# Minibinder substitutions against a glycine zipper family protein

The site on this glycine zipper family protein from Bacteroidota poses a mixed chemical problem. Its helices expose alanines and serines among larger nonpolar side chains, and several arginines add positive charge. A binder has to cover an uneven, greasy surface while leaving the charged groups access to water or a polar partner.

Target sequence: MKTLKDALNYFESLKAKTTNQSEIRVCDQFIYILSALKAREFSHVEMQSIEAELERLNLESNPNNRKRGLKKALNQFEKYLKDTFSLTPKGYYIRMGISAGAAFGVVAGILMGGHFERSLGISFGVAFGMLAGMLVGRYMDAQAKTQGRVL

Starting minibinder, 93 residues: SSPPSPSRFKSYKKQSKKSIREIKEKGRKSEIAQDFFENMLKDDDDNPDLNDFINHVAAAVGDDDDEGEKETLDILNNTLLIFFSFVDFLDSL

Predicted complex (target, then binder):
Amino acid sequence: MKTLKDALNYFESLKAKTTNQSEIRVCDQFIYILSALKAREFSHVEMQSIEAELERLNLESNPNNRKRGLKKALNQFEKYLKDTFSLTPKGYYIRMGISAGAAFGVVAGILMGGHFERSLGISFGVAFGMLAGMLVGRYMDAQAKTQGRVL
Amino acid sequence: SSPPSPSRFKSYKKQSKKSIREIKEKGRKSEIAQDFFENMLKDDDDNPDLNDFINHVAAAVGDDDDEGEKETLDILNNTLLIFFSFVDFLDSL
Repeated sequence: MKTLKDALNYFESLKAKTTNQSEIRVCDQFIYILSALKAREFSHVEMQSIEAELERLNLESNPNNRKRGLKKALNQFEKYLKDTFSLTPKGYYIRMGISAGAAFGVVAGILMGGHFERSLGISFGVAFGMLAGMLVGRYMDAQAKTQGRVL
Repeated sequence: SSPPSPSRFKSYKKQSKKSIREIKEKGRKSEIAQDFFENMLKDDDDNPDLNDFINHVAAAVGDDDDEGEKETLDILNNTLLIFFSFVDFLDSL
């Protein structure tokens, strides 16, 4: 895997050959990310860094664990893009917001719930914490999109 | 409070995934919910969204007996129903 084009061709070919739905979804996500990167203007040095990272992913996976290897490679590549270029896929901040909201919602649910309605209090606390986190995350994803940082 | 035992965590995760699949199969068409379904249904140990959700609830309840386990499962299922119902409502506006 030497270039973005080589990586795109690899995933298009793998998607056509496999019947495993998890592999298809990972291939679709890679194709989405790589296509978005191809549409962007990167300097020569930046493009070399991206293509070097693609080589490091070792996409020639073990046939017995290709699904797990592809998922690991996807996570590694997404982290690389976030850490190096501040680029995130669609909905990144919504997911982060929901996770943080769940944690906050547990605490709020405990504090607001009484003993005789504890489980219901926690259920609503977590659910509405996740909803509040989703709304904040939508705002942050919109800001990232306005700044050109969404893939 | 402490994290659930590995066997209880695995049971909670299996039941939560079942609930998410049932909610998805009811034909909910929210774009936001669809992305969240896909992330929470990931088929591996690197699913931090679902793991964090389960761990927060289990720690809050204290699931060291059968009654605590039942309460934890009820909270997990109710939370998912409430959350996705409201997301669908918001998306329909």

All structures and effects on binding described here are inferred by computation, not observed experimentally. Each mutant is made from and compared with the current lead, which at first is the starting design. Substitutions always refer to the binder.

## The loop and helix 4

D46T, in the loop between binder helices 2 and 3, is predicted to be neutral. Neither aspartate nor threonine keeps a steady contact with the target in this design, so there is apparently little to gain or lose. The starting design remains the current lead.

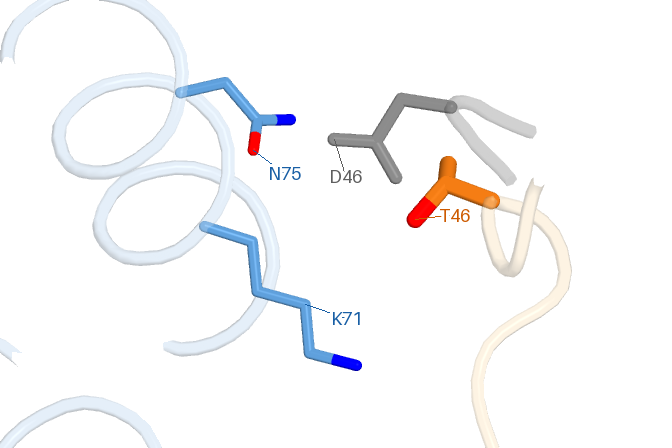
D46T near target K71 and N75, with the old side chain in gray, the new one in orange and target residues in blue. Each close-up shows one of several predicted models, with close polar atoms joined by dashes; the text follows the consensus of the predictions, so the two can differ.

F86Q, in helix 4, is predicted to be strongly deleterious. The phenylalanine rests against target L131, whereas the mutant cannot be placed on the target with confidence. A polar amide is probably a poor replacement for a ring that covers a leucine, and F86 stays.

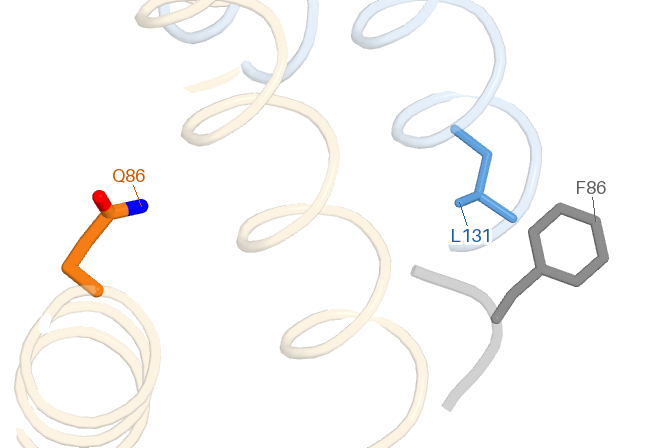
F86Q laid onto the earlier design's pose, beside target L131.

## Helices 2 and 3

The helix 2 mutant N39I is far superior by the score and becomes the current lead. Asparagine only grazes target R95, but isoleucine lies against both R95 and I98. A branched hydrocarbon plausibly suits this spot because arginine offers a nonpolar stem as well as a charged tip.

Other contacts shift too. Binder I32 reaches target L135, binder M40 meets target I98, and binder F36 trades target I98 for M134. Binder A60 leaves target I110, and binder T79 loses its hydrogen bond to the backbone of target S123.

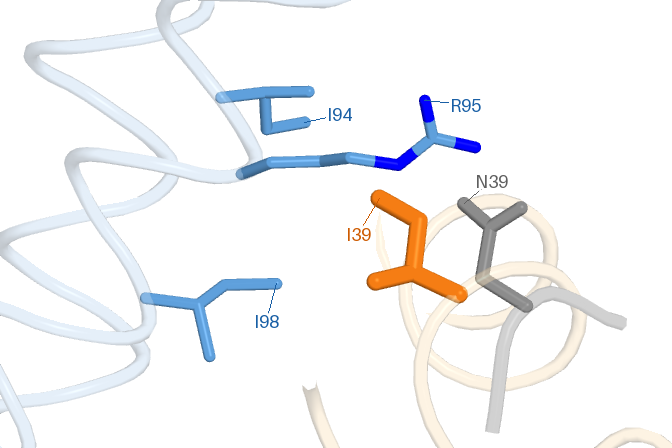
N39I with target I94, R95 and I98, the old binder laid onto the new pose.

One turn back along that helix, F36V is far inferior by the score and is set aside. The ring contacts target M130 and M134, and with valine the model finds no reliable binding arrangement. The short side chain likely cannot span the distance to the methionines.

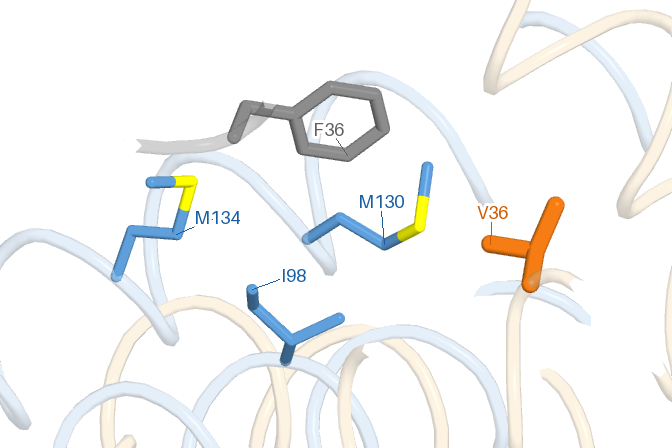
F36V laid onto the earlier design's pose, with target I98, M130 and M134.

In helix 3, A60Y is predicted to be highly deleterious. Alanine sits at the edge of contact with target V106, I110, R118 and I122, while the tyrosine mutant has no dependable placement. The space among these residues may be too tight for an aromatic ring, so light contact need not mean room to grow. The current lead keeps A60.

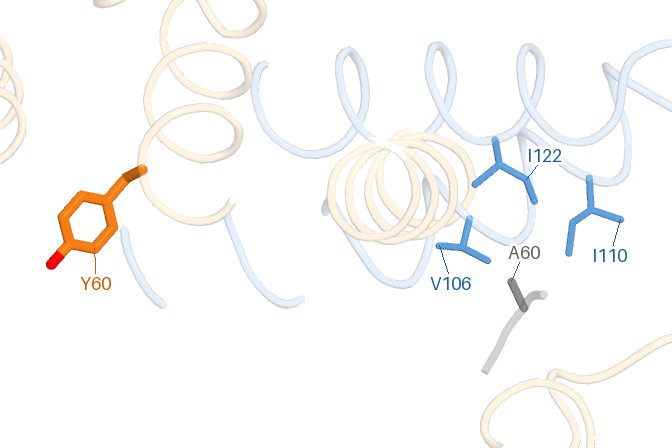
A60Y laid onto the earlier design's pose, with target V106, I110 and I122.

D35I, in helix 2, is predicted to be beneficial and joins N39I in the current lead. Aspartate touches target I94 alone, whereas isoleucine bridges I94 and M134. The gain plausibly comes from replacing a charge with hydrocarbon between two nonpolar neighbors. Elsewhere, binder D49 meets target R95 and binder A60 settles against target V106, while binder M40 releases target I98.

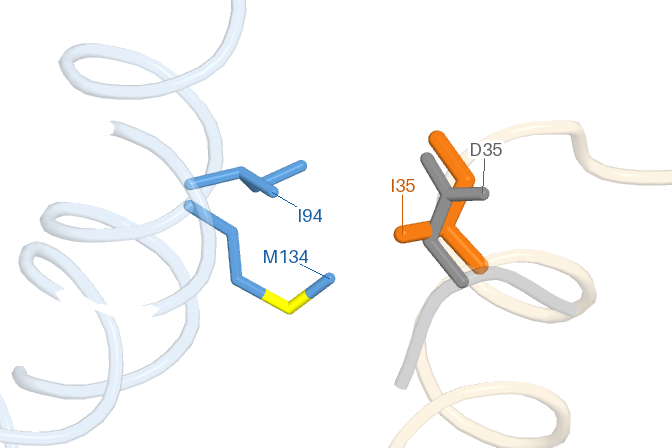
D35I with target I94 and M134.

## Helices 4 and 1

F86L is predicted to be neutral, leaving the current lead unchanged. The phenylalanine now contacts target F124, A127, F128 and L131, and leucine keeps all but F124. Taken with the glutamine mutant, this suggests that the position needs nonpolar bulk but does not need an aromatic ring.

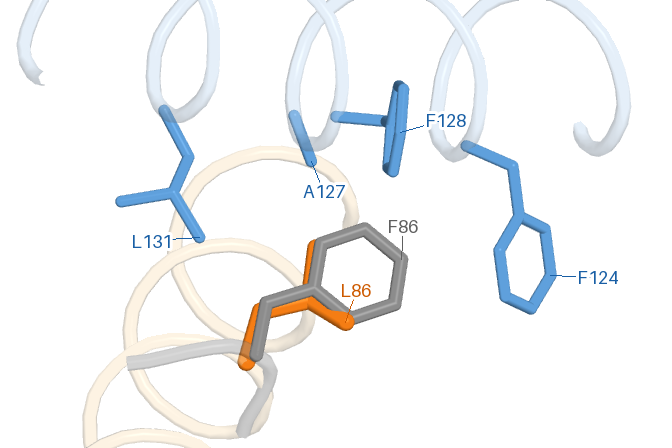
F86L with target F124, A127, F128 and L131.

The helix 1 mutant Y12F is about level with the current lead by the score and is not kept. Neither ring has a lasting contact with the target, which may be why the hydroxyl is dispensable.

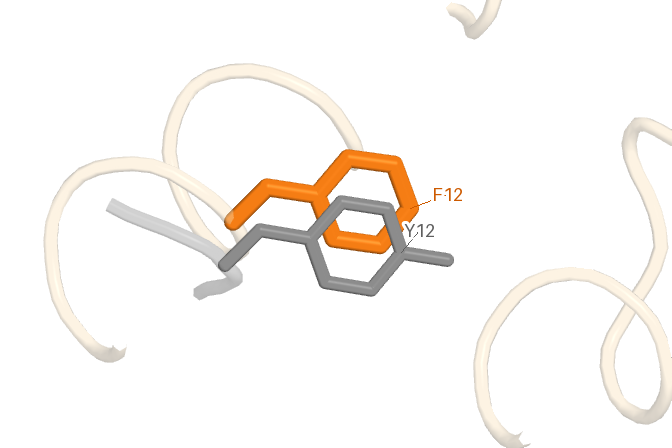
Y12F, with no target residue close enough to be drawn.

For E71Q, in helix 4, the predicted effect is neutral. Glutamate forms a salt bridge with target R118 and a hydrogen bond to target S119, while glutamine merely brushes S119. The contacts do not explain why this loss is tolerated, though exposed polar pairs often contribute little because water competes for them. E71 is retained.

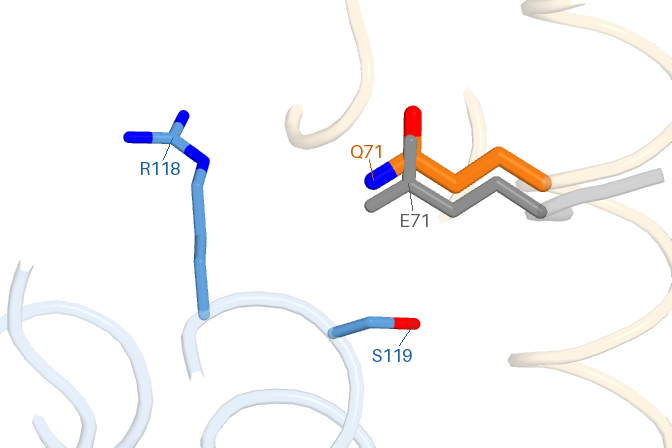
E71Q with target R118 and S119.

## The loop and the nonpolar face

The double mutant D44Y/F86L is superior by the score, and both substitutions enter the current lead. In the loop, aspartate hydrogen-bonds to target S22 and lies against target R25 in a salt bridge. Tyrosine instead rests on target I24 and R25 and hydrogen-bonds to target D28. Binder D46 takes over the hydrogen bond to target S22 and the salt bridge with R25, so the loop adds a ring contact while keeping those polar partners.

Binder L86 again touches target A127, F128 and L131 but not F124. Because F86L alone is neutral in the same background, the benefit probably comes from D44Y, although that substitution is not tested by itself.

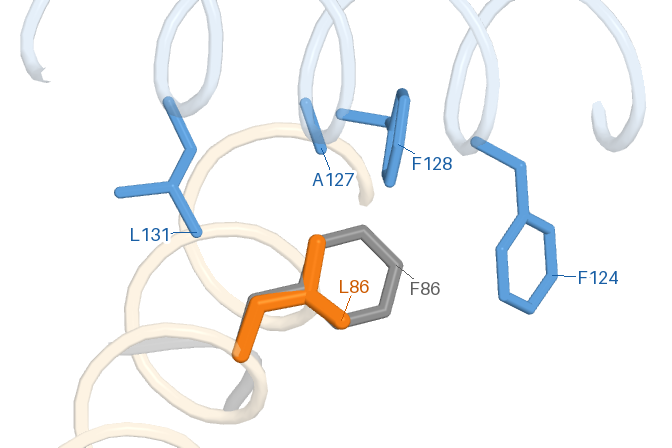
The F86L substitution of D44Y/F86L, with target F124, A127, F128 and L131.

Back in helix 2, F36M is predicted to be neutral and is not carried forward. Methionine keeps the ring's contact with target M134 and exchanges target M130 for I98, while binder D46 loses its hydrogen bond to target S22. A long, flexible nonpolar chain seems able to fill the space in a way that valine cannot.

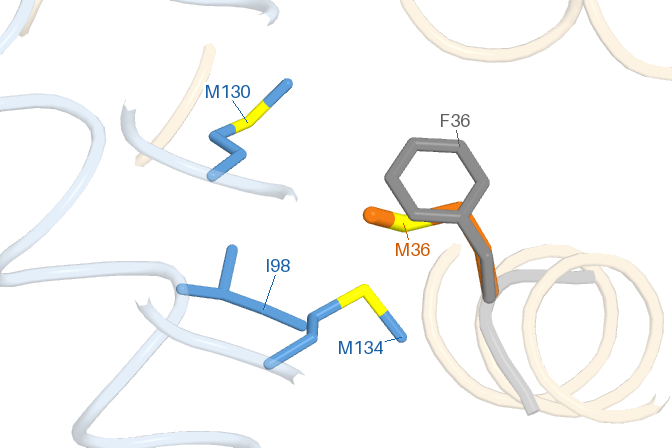
F36M with target I98, M130 and M134.

At the same position, F36N is far inferior by the score, so phenylalanine stays. Asparagine gives up target M130 and only skims I94, I98 and M134. Along the helix, binder E31 loses its salt bridge with target R138, and binder I32 and I35 part from target L135 and I94, respectively. New contacts from binder I39, D49 and F53 to target I94, S99 and A102, in that order, evidently do not compensate. Together, the substitutions at position 36 point to a need for both reach and nonpolar character.

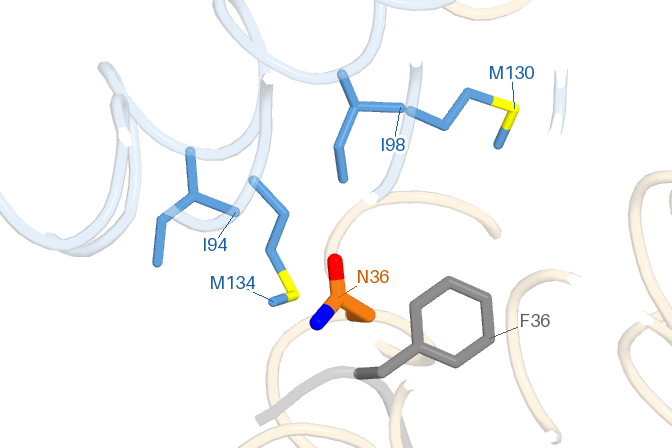
F36N with target I94, I98, M130 and M134.

The loop substitution D46Q is predicted to be deleterious and is dropped. In the current lead, the aspartate hydrogen-bonds to target S22, shares a backbone hydrogen bond with target R25, and forms salt bridges with target R25 and K71. Glutamine retains only a faint touch on S22. Binder Y44 also loses target I24 and D28, and binder D45 loses target Q21.

The charge likely helps to seat the loop. The neutral result for D46T comes from a design in which this position has no steady partner, so its importance appears to depend on the surrounding loop.

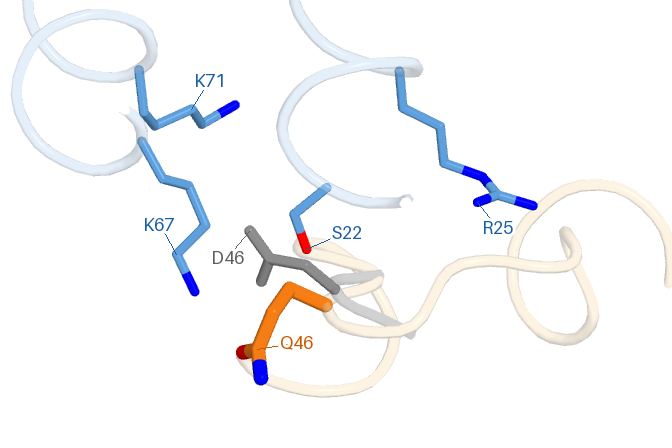
D46Q with target S22, R25, K67 and K71.

## Aliphatic contacts on helices 2 and 4

I32L, in helix 2, is roughly equivalent by the score, and the current lead stands. Both isomers lie against target M134, L135 and R138, suggesting that this spot accepts either branching pattern. Binder H56 gains a hydrogen bond to the backbone of target S99, with no evident benefit.

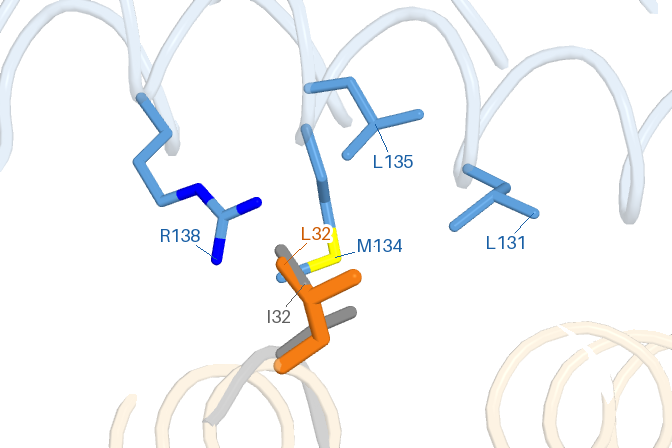
I32L with target L131, M134, L135 and R138.

In helix 4, I75L is predicted to be strongly deleterious and is not adopted. Leucine keeps the isoleucine's contacts with target S119 and I122 and adds a backbone hydrogen bond with target S123, so the local contacts do not account for the result. The losses appear in the loop, where binder Y44 leaves target I24 and D28 and binder D45 leaves target Q21. The altered branching may shift how the whole binder sits.

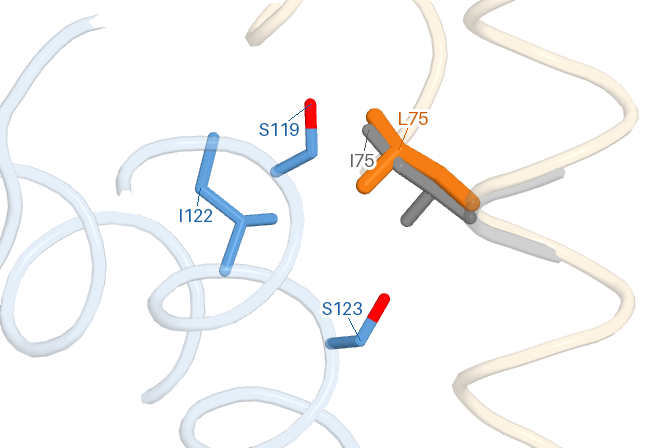
I75L with target S119, I122 and S123.

## The whole interface

The best design of the series is D35I/N39I/D44Y/F86L. It is far superior to the starting design by the score, and its interface is predicted with confidence.

Final sequence: SSPPSPSRFKSYKKQSKKSIREIKEKGRKSEIAQIFFEIMLKDYDDNPDLNDFINHVAAAVGDDDDEGEKETLDILNNTLLIFFSLVDFLDSL

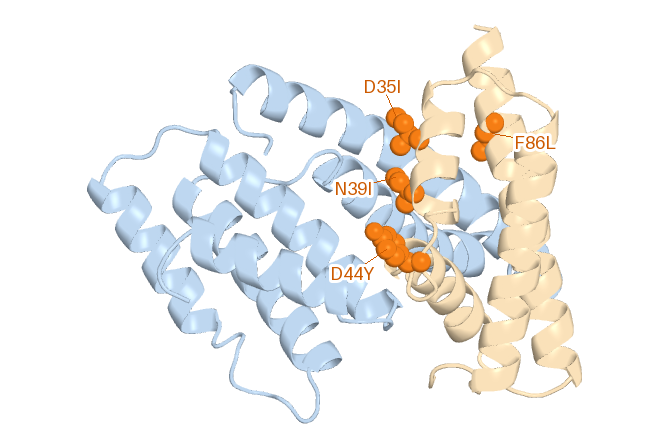
The final complex, with the target in pale blue, the binder in pale orange and side chains that differ from the start as orange spheres.

The predictions favor a broad nonpolar face. On binder helix 2, I32, I35, F36 and I39 cover target I94, R95, I98, M130, M134 and L135. Isoleucine is preferred to the original polar residues at 35 and 39, position 32 also accepts leucine, and position 36 calls for a long nonpolar side chain such as phenylalanine or methionine. On helix 4, the preference is for isoleucine at 75 and either leucine or phenylalanine at 86. Binder F53, H56, T79, I82 and F83 complete the modelled face, though none is varied here.

In the loop, the predictions favor tyrosine at binder position 44, against target I24, R25 and D28, together with aspartate at 46, facing target R25 and K71. The salt bridge from binder E71 appears optional. They disfavor short or polar residues at 36, a polar amide at 86, a large ring in place of alanine at 60, leucine at 75, and glutamine at 46 once that position engages the target.